Q: What surface of the target does this binder cover?

A: The target is a sensor histidine kinase from Clostridium beijerinckii, possibly just one domain of it. The 63-residue helical minibinder covers a helical face and the neighboring strands and loops, a mix of hydrophobic and charged surface. All structures and outcomes here are computed, with effects on binding inferred from models of the complex rather than measured.

Q: Here is the target sequence: MTVKLEYEMQPLNIQSFFISELIRKVVVGYLNNLYDNKYTLELSISDDVQGYKINGDMRLFERALNNIIGNSIKHNKNGCDIFIELKKQNNGCMIEIKDNGTGFTEDVLENLTASNEMPSGVSHGLGLFIVKQIIAVHGGETYFKNWENGSIISLWIPEM

And here is the starting binder: KKDIVRLVAKYVKKLEEIAYETGDLEGFRLADKILIYGFKNRHTLSPEEIKKYFDEALKKFRK

Modelled complex:
Amino acid sequence: MTVKLEYEMQPLNIQSFFISELIRKVVVGYLNNLYDNKYTLELSISDDVQGYKINGDMRLFERALNNIIGNSIKHNKNGCDIFIELKKQNNGCMIEIKDNGTGFTEDVLENLTASNEMPSGVSHGLGLFIVKQIIAVHGGETYFKNWENGSIISLWIPEM
Amino acid sequence: KKDIVRLVAKYVKKLEEIAYETGDLEGFRLADKILIYGFKNRHTLSPEEIKKYFDEALKKFRK
Repeated sequence: MTVKLEYEMQPLNIQSFFISELIRKVVVGYLNNLYDNKYTLELSISDDVQGYKINGDMRLFERALNNIIGNSIKHNKNGCDIFIELKKQNNGCMIEIKDNGTGFTEDVLENLTASNEMPSGVSHGLGLFIVKQIIAVHGGETYFKNWENGSIISLWIPEM
Repeated sequence: KKDIVRLVAKYVKKLEEIAYETGDLEGFRLADKILIYGFKNRHTLSPEEIKKYFDEALKKFRK
């Protein structure tokens, strides 16, 4: 059965790809986009996931990652540090994207964690709601929370 | 500026390819290192400096 995102009305283009390679490709793209010194980007990929393959739509995963990093930039106009981690977890892999910016407002965080539907009038979470949909159609889970100095977005993708 | 981005992308890709071909995780680790080095030093790095870094990484695969 083909799963389609409502916006695109297209079937998934499932491929086998290295998730670590996709993350590096996205980070390379930000070398040009974040030439300004007010943003930093750190990357930590565990050895046991360097060769980990995802069966999924690589273009959608790339969009998900860009929406997350873009969210950190959009909501931290004066700069922030962005930390990307990939590790093995719970019979799958976990991508964790953390920033030390302002974090989510309580309202946005509740809406992101409580529903798969985009709340009316909320502009802050539009890109992140799309991230939830992309991960969900691949059988994964998305987690949103604040930490002491910013936000954490976690994507769990199951071993398939 | 554009040259640095293109060189970092090129070198990351080459190190990934070596890792895939050899099965040696060191290629992936070196790809991570060169990428972060390029990002951290993106404003000051010359093409010669990033190439030197890449050439040092390649020495790990010569046997």

Each variant changes the binder and is compared with the best design so far. What does L35K do?

A: It scores far below the starting design. L35, on the binder's second helix, rests against the target's R24, V27 and V28, and with lysine there is no reliable placement of the binder. A positive charge probably fits poorly beside two valines and an arginine.

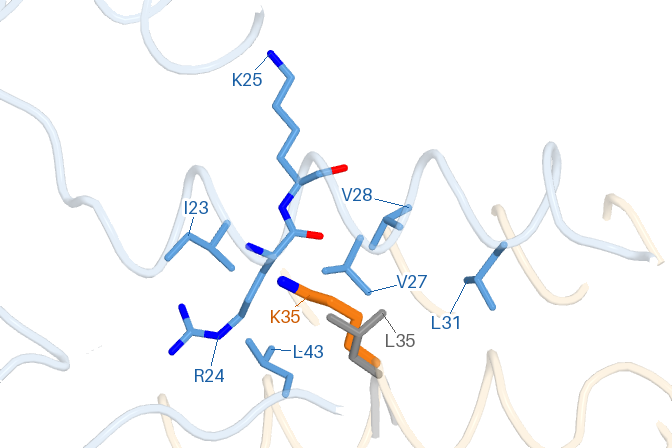
L35K overlaid on the earlier pose near target R24, V27 and V28, with the old side chain gray, the new one orange and target residues blue. In every panel, a dashed line is a polar contact in that particular model; the discussion ignores those that don't recur across predictions.

Q: What about R29M/A31L?

A: The pair is computed to be strongly unfavorable, leaving the binding mode uncertain. On the second helix, R29 forms a salt bridge with target D47, and A31 sits against target R24. Methionine cannot keep that bridge and leucine may crowd the arginine, but their effects cannot be separated here.

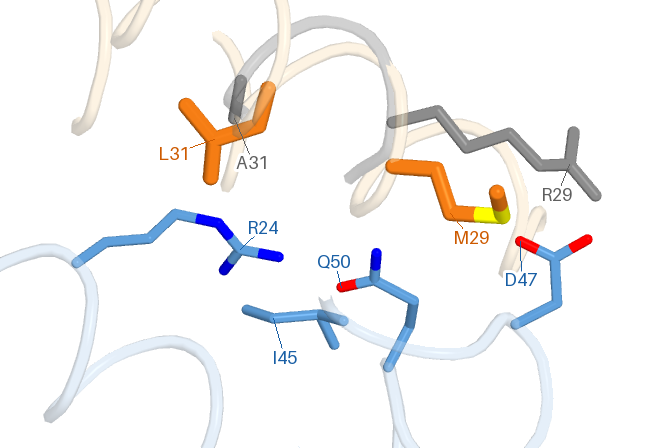
R29M/A31L overlaid on the earlier pose, with target R24, I45, D47 and Q50.

Q: How does K1N/L35E fare?

A: It scores far below the start and has no dependable pose. K1, at the binder's N-terminus, has no stable contact to lose, whereas glutamate at 35 would put a charge against target V27 and V28. That makes L35E the likelier cause, in line with L35K.

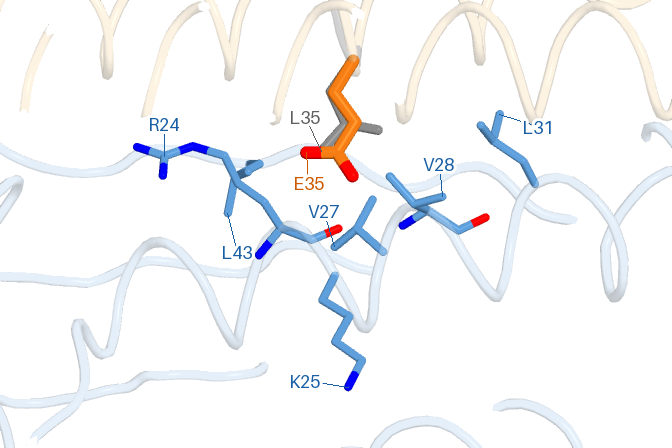
L35E overlaid on the earlier pose, beside target R24, V27 and V28.

Q: And R29Y alone?

A: This change is computed to be very unfavorable, and the binder cannot be placed with confidence. Tyrosine can form hydrogen bonds but offers no positive charge to target D47. Since nothing else changes, the result suggests that this salt bridge helps hold the binder in position.

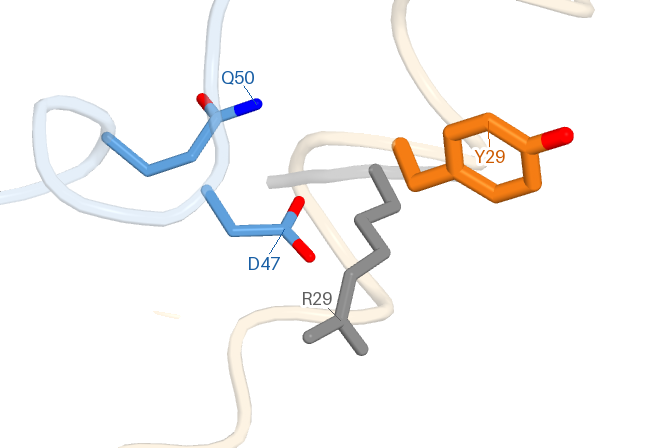
R29Y with target D47 and Q50.

Q: What happens with E16A/D32Q?

A: The variant scores far below the start, with no trustworthy pose. Binder E16 and D32, one on each of the first two helices, both form salt bridges with target R24, and D32 also hydrogen bonds to target Q50. Removing both charges plausibly costs more than is gained by easing the repulsion between E16 and target E21.

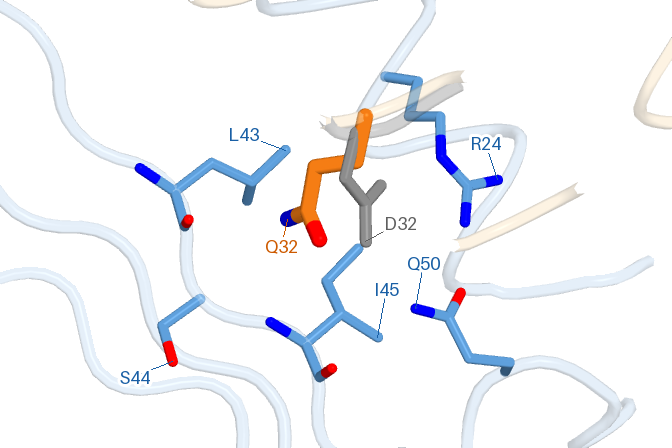
D32Q overlaid on the earlier pose, near target R24, I45 and Q50.

Q: What does L35M/F39Y do?

A: It is computed to be strongly unfavorable, and the arrangement of the complex becomes doubtful. Binder F39, on the second helix, nestles among target Y30, L31, L34, T40 and L41. An added hydroxyl may not suit that largely nonpolar site, and flexible methionine may replace leucine poorly. Either change could be responsible.

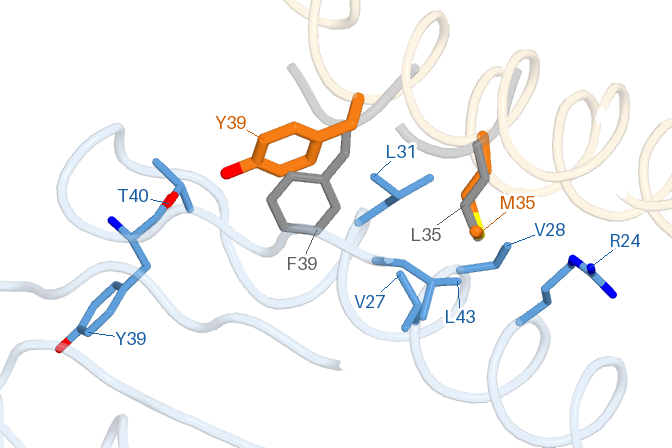
L35M/F39Y with target R24, V27, V28, L31 and T40.

Q: How about A31D?

A: A31D scores far below the start and yields no convincing placement. Aspartate might seem a natural partner for target R24, which the alanine touches. However, it is larger and adds a charge right beside binder D32. Together with the variant containing A31L, this hints that the position has little room.

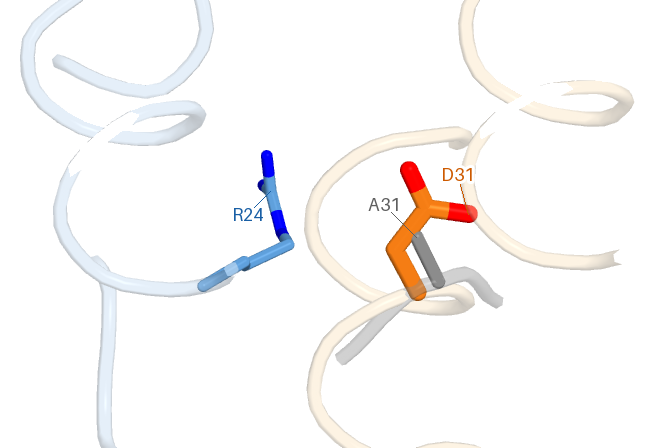
A31D overlaid on the earlier pose, next to target R24.

Q: What comes of Y20R/G27A?

A: It scores far above the start and becomes the best design so far, so both changes carry forward. On the first helix, R20 keeps the tyrosine's contact with target F18 and adds a salt bridge to target E21. Arginine's long chain can lie against a ring while its tip pairs with an acid. Binder position 27 makes no lasting contact either way, though alanine may stabilize the second helix, so the gain cannot be assigned to R20 alone.

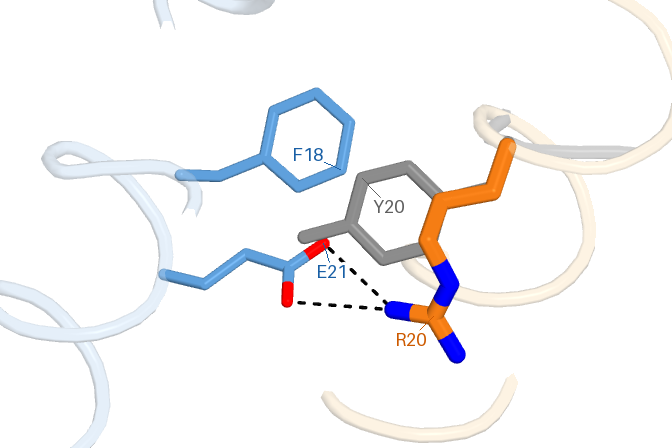
Y20R with target F18 and E21.

Q: On that background, what does R42L do?

A: It is computed to be unfavorable. R42, in a binder loop, hydrogen bonds to the backbone of target L34 and D36, which leucine's side chain cannot do. Leucine leans on target Y35 instead, and binder D32 gains contact with target I45, but these apparently do not compensate.

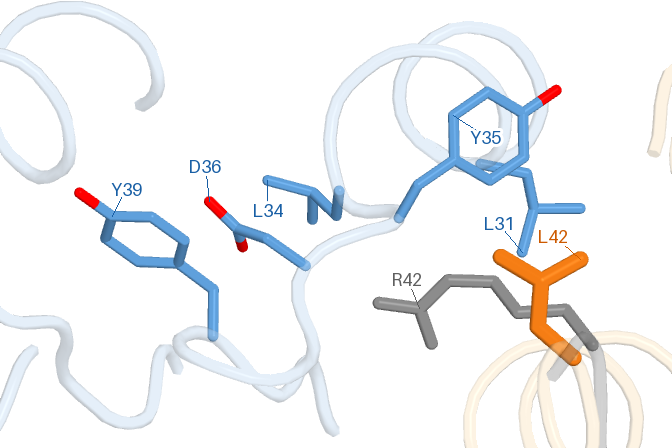
R42L near target L34, Y35 and D36.

Q: And K40Y?

A: This variant scores below the best design so far. K40, on the second helix, only grazes target E42, while tyrosine hydrogen bonds to it. Yet binder I36 loses contact with that same E42, and binder F39 with target Y30. The new bond seems to come at the expense of nearby packing.

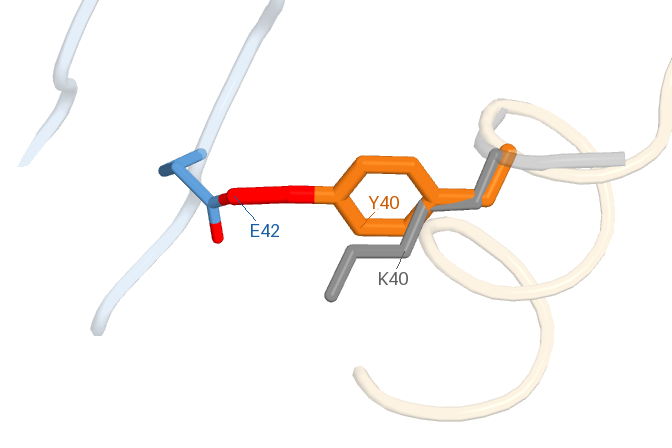
K40Y beside target E42.

Q: How does K1L/L35M compare?

A: It scores far below the best design so far. L1 settles against target Y35, and M35 keeps leucine's partners while also reaching target L43. Meanwhile, binder I36 loses target E42 and L43, and binder F39 loses target Y30. Methionine may be displacing its neighbors, although neither variant containing L35M tests it alone.

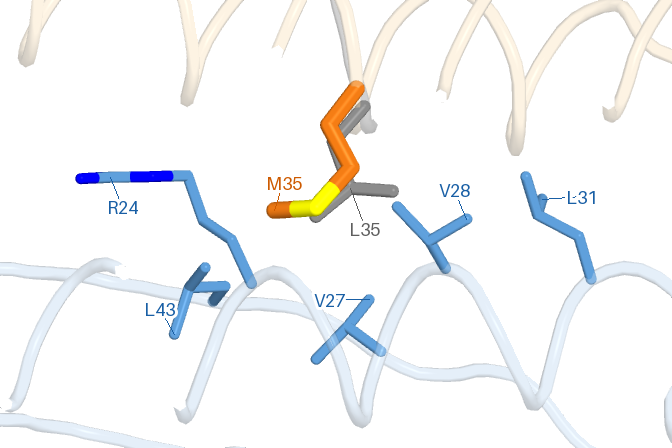
L35M with target R24, V27, V28 and L43.

Q: What about V12I/E16R?

A: The combination is computed to be highly unfavorable, with no reliable pose. Both positions face target R24 from the first helix, V12 through packing and E16 through a salt bridge. Arginine at 16 could attract target E21 but would repel R24, a plausible cause. Isoleucine's extra bulk may contribute too.

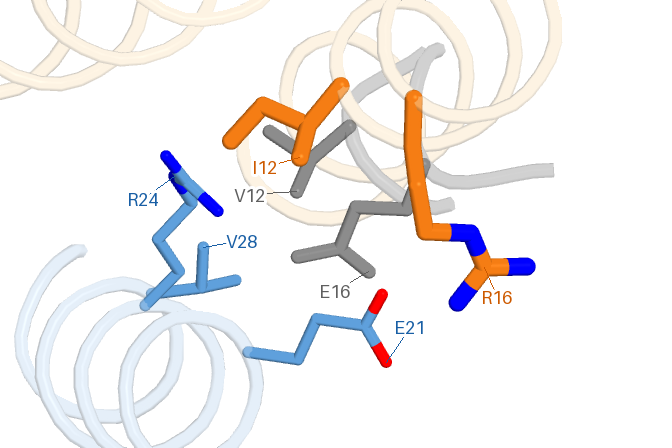
V12I/E16R with target E21, R24 and V28.

Q: What is the result of A9V/R20D?

A: It scores far below the best design so far. Position 9, on the first helix, just brushes target V28 with either side chain. D20 still touches target F18, but the salt bridge to target E21 gives way to two neighboring negative charges. That reversal is the likelier explanation and supports a positive charge at 20.

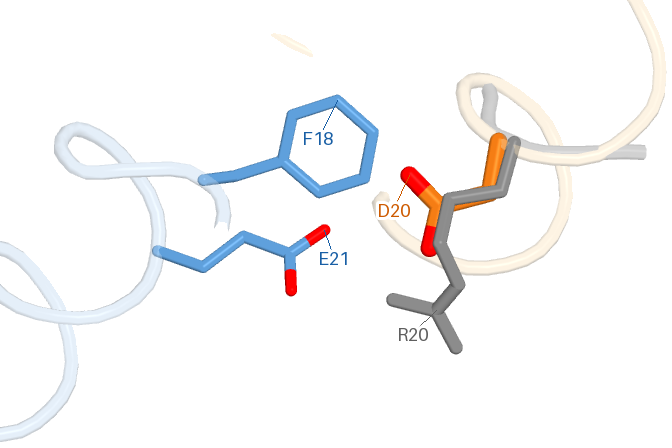
R20D with target F18 and E21.

Q: And K1R?

A: It scores about level with the best design so far and is not kept. Lysine only skims target N32 and Y35, and arginine only skims N32. The swap preserves the charge at a position that is hardly engaged.

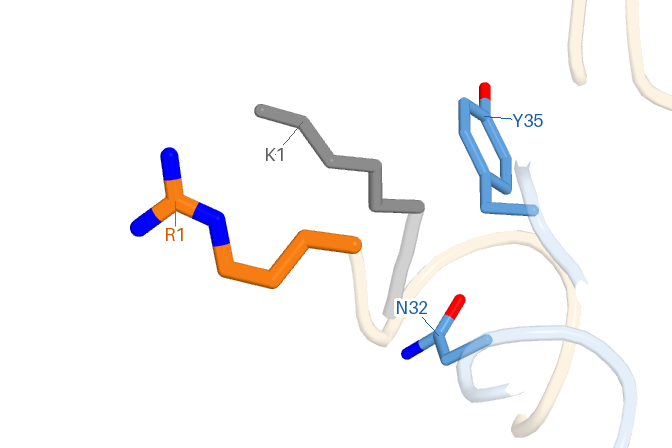
K1R near target N32 and Y35.

Q: What does F28M/K40A do?

A: This pair is computed to be unfavorable. F28, on the second helix, lies against target E21 and Q50, and methionine retains only Q50. A40 gives up a marginal contact with target E42, which binder I36 also loses, while binder L25 gains target Q50. Losing the ring's broad surface may matter, but so may K40A.

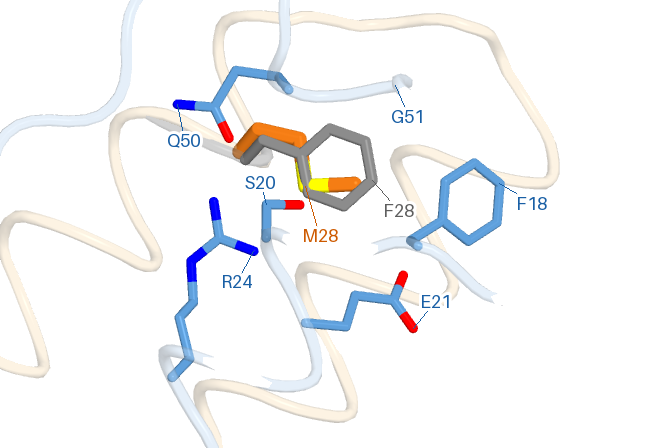
F28M with target F18, E21, Q50 and G51.

Q: How about F28W?

A: F28W scores above the best design so far and is carried forward. Tryptophan keeps target Q50, extends to target F18 and G51, and hydrogen bonds to target E21. Binder L25 also gains contact with Q50. The larger ring system probably covers this patch better, and it has an NH donor that phenylalanine lacks.

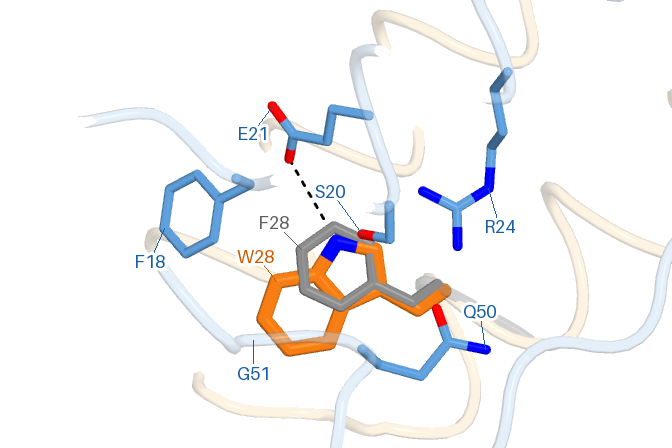
F28W with target F18, E21, Q50 and G51.

Q: What happens with W28L/R42H?

A: It is computed to be strongly unfavorable. Of tryptophan's partners, leucine keeps only target Q50. Histidine loses arginine's hydrogen bonds to the target backbone and scarcely reaches target L31 and L34. Binder A31 also loses target R24, though binder V8 gains target V28. Both shorter side chains may contribute, consistent with the earlier variants at these positions.

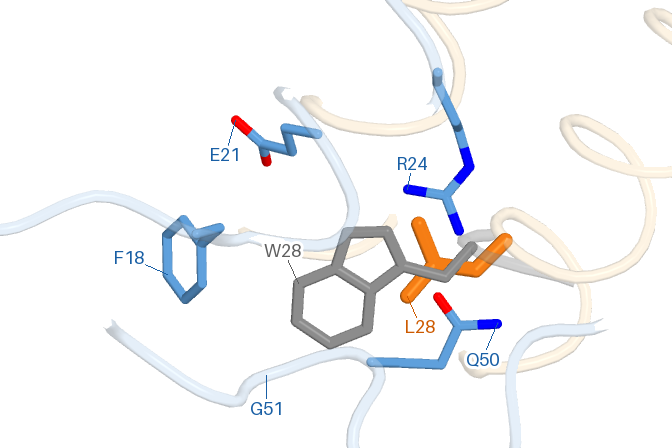
W28L with target F18, E21, R24 and Q50.

Q: And K1G/I36M?

A: The variant is computed to be favorable, and both changes are kept. In the preceding design, I36 on the second helix contacts target L43, whereas methionine spans L41, E42 and L43 on that strand, perhaps because its unbranched chain reaches farther. G1 trades lysine's glancing contacts for a backbone hydrogen bond with target N32. Either change could supply the gain.

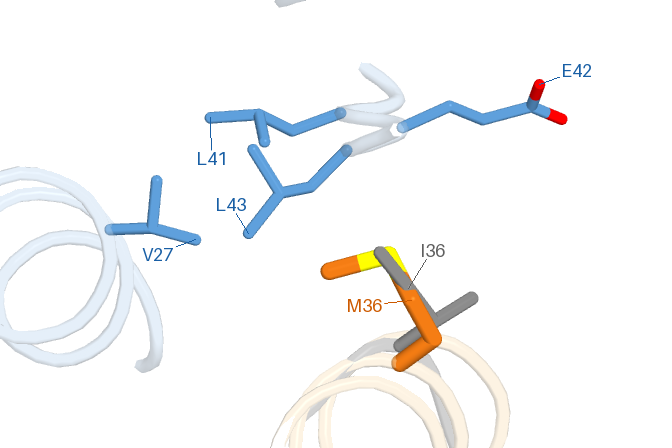
I36M with target V27, L41, E42 and L43.

Q: Which design is best overall?

A: The one carrying K1G/Y20R/G27A/F28W/I36M, which scores far above the start and has a confidently predicted interface. Its sequence is: GKDIVRLVAKYVKKLEEIARETGDLEAWRLADKILMYGFKNRHTLSPEEIKKYFDEALKKFRK

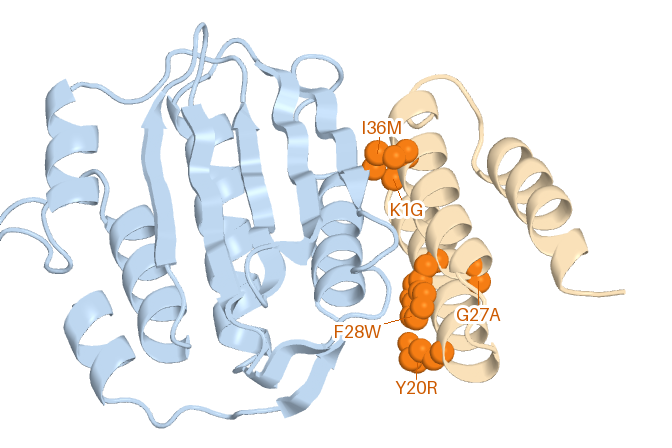
The whole final complex, with the target pale blue, the binder pale orange and side chains that differ from the start as orange spheres.

Q: So what does this target want from a binder?

A: The predictions favor a hydrophobic center bordered by matched charges. Binder L35 and F39 cover the patch around target V27, V28 and L31, with a small A31 against target R24. Acids at binder positions 16 and 32 pair with that arginine, while arginines at 20 and 29 pair with target E21 and D47.

At the edges, they favor tryptophan at 28, for broad contact plus a hydrogen bond, and arginine at 42, to reach the target backbone. Methionine at 36 fits along the target's strand, though its predicted benefit is seen only alongside G1.

They argue against a charge at 35, and probably against methionine there, extra bulk at 31, an acid at 20 or a smaller side chain at 28. More broadly, they disfavor giving up the salt bridges, or adding one contact at the cost of the packing around it.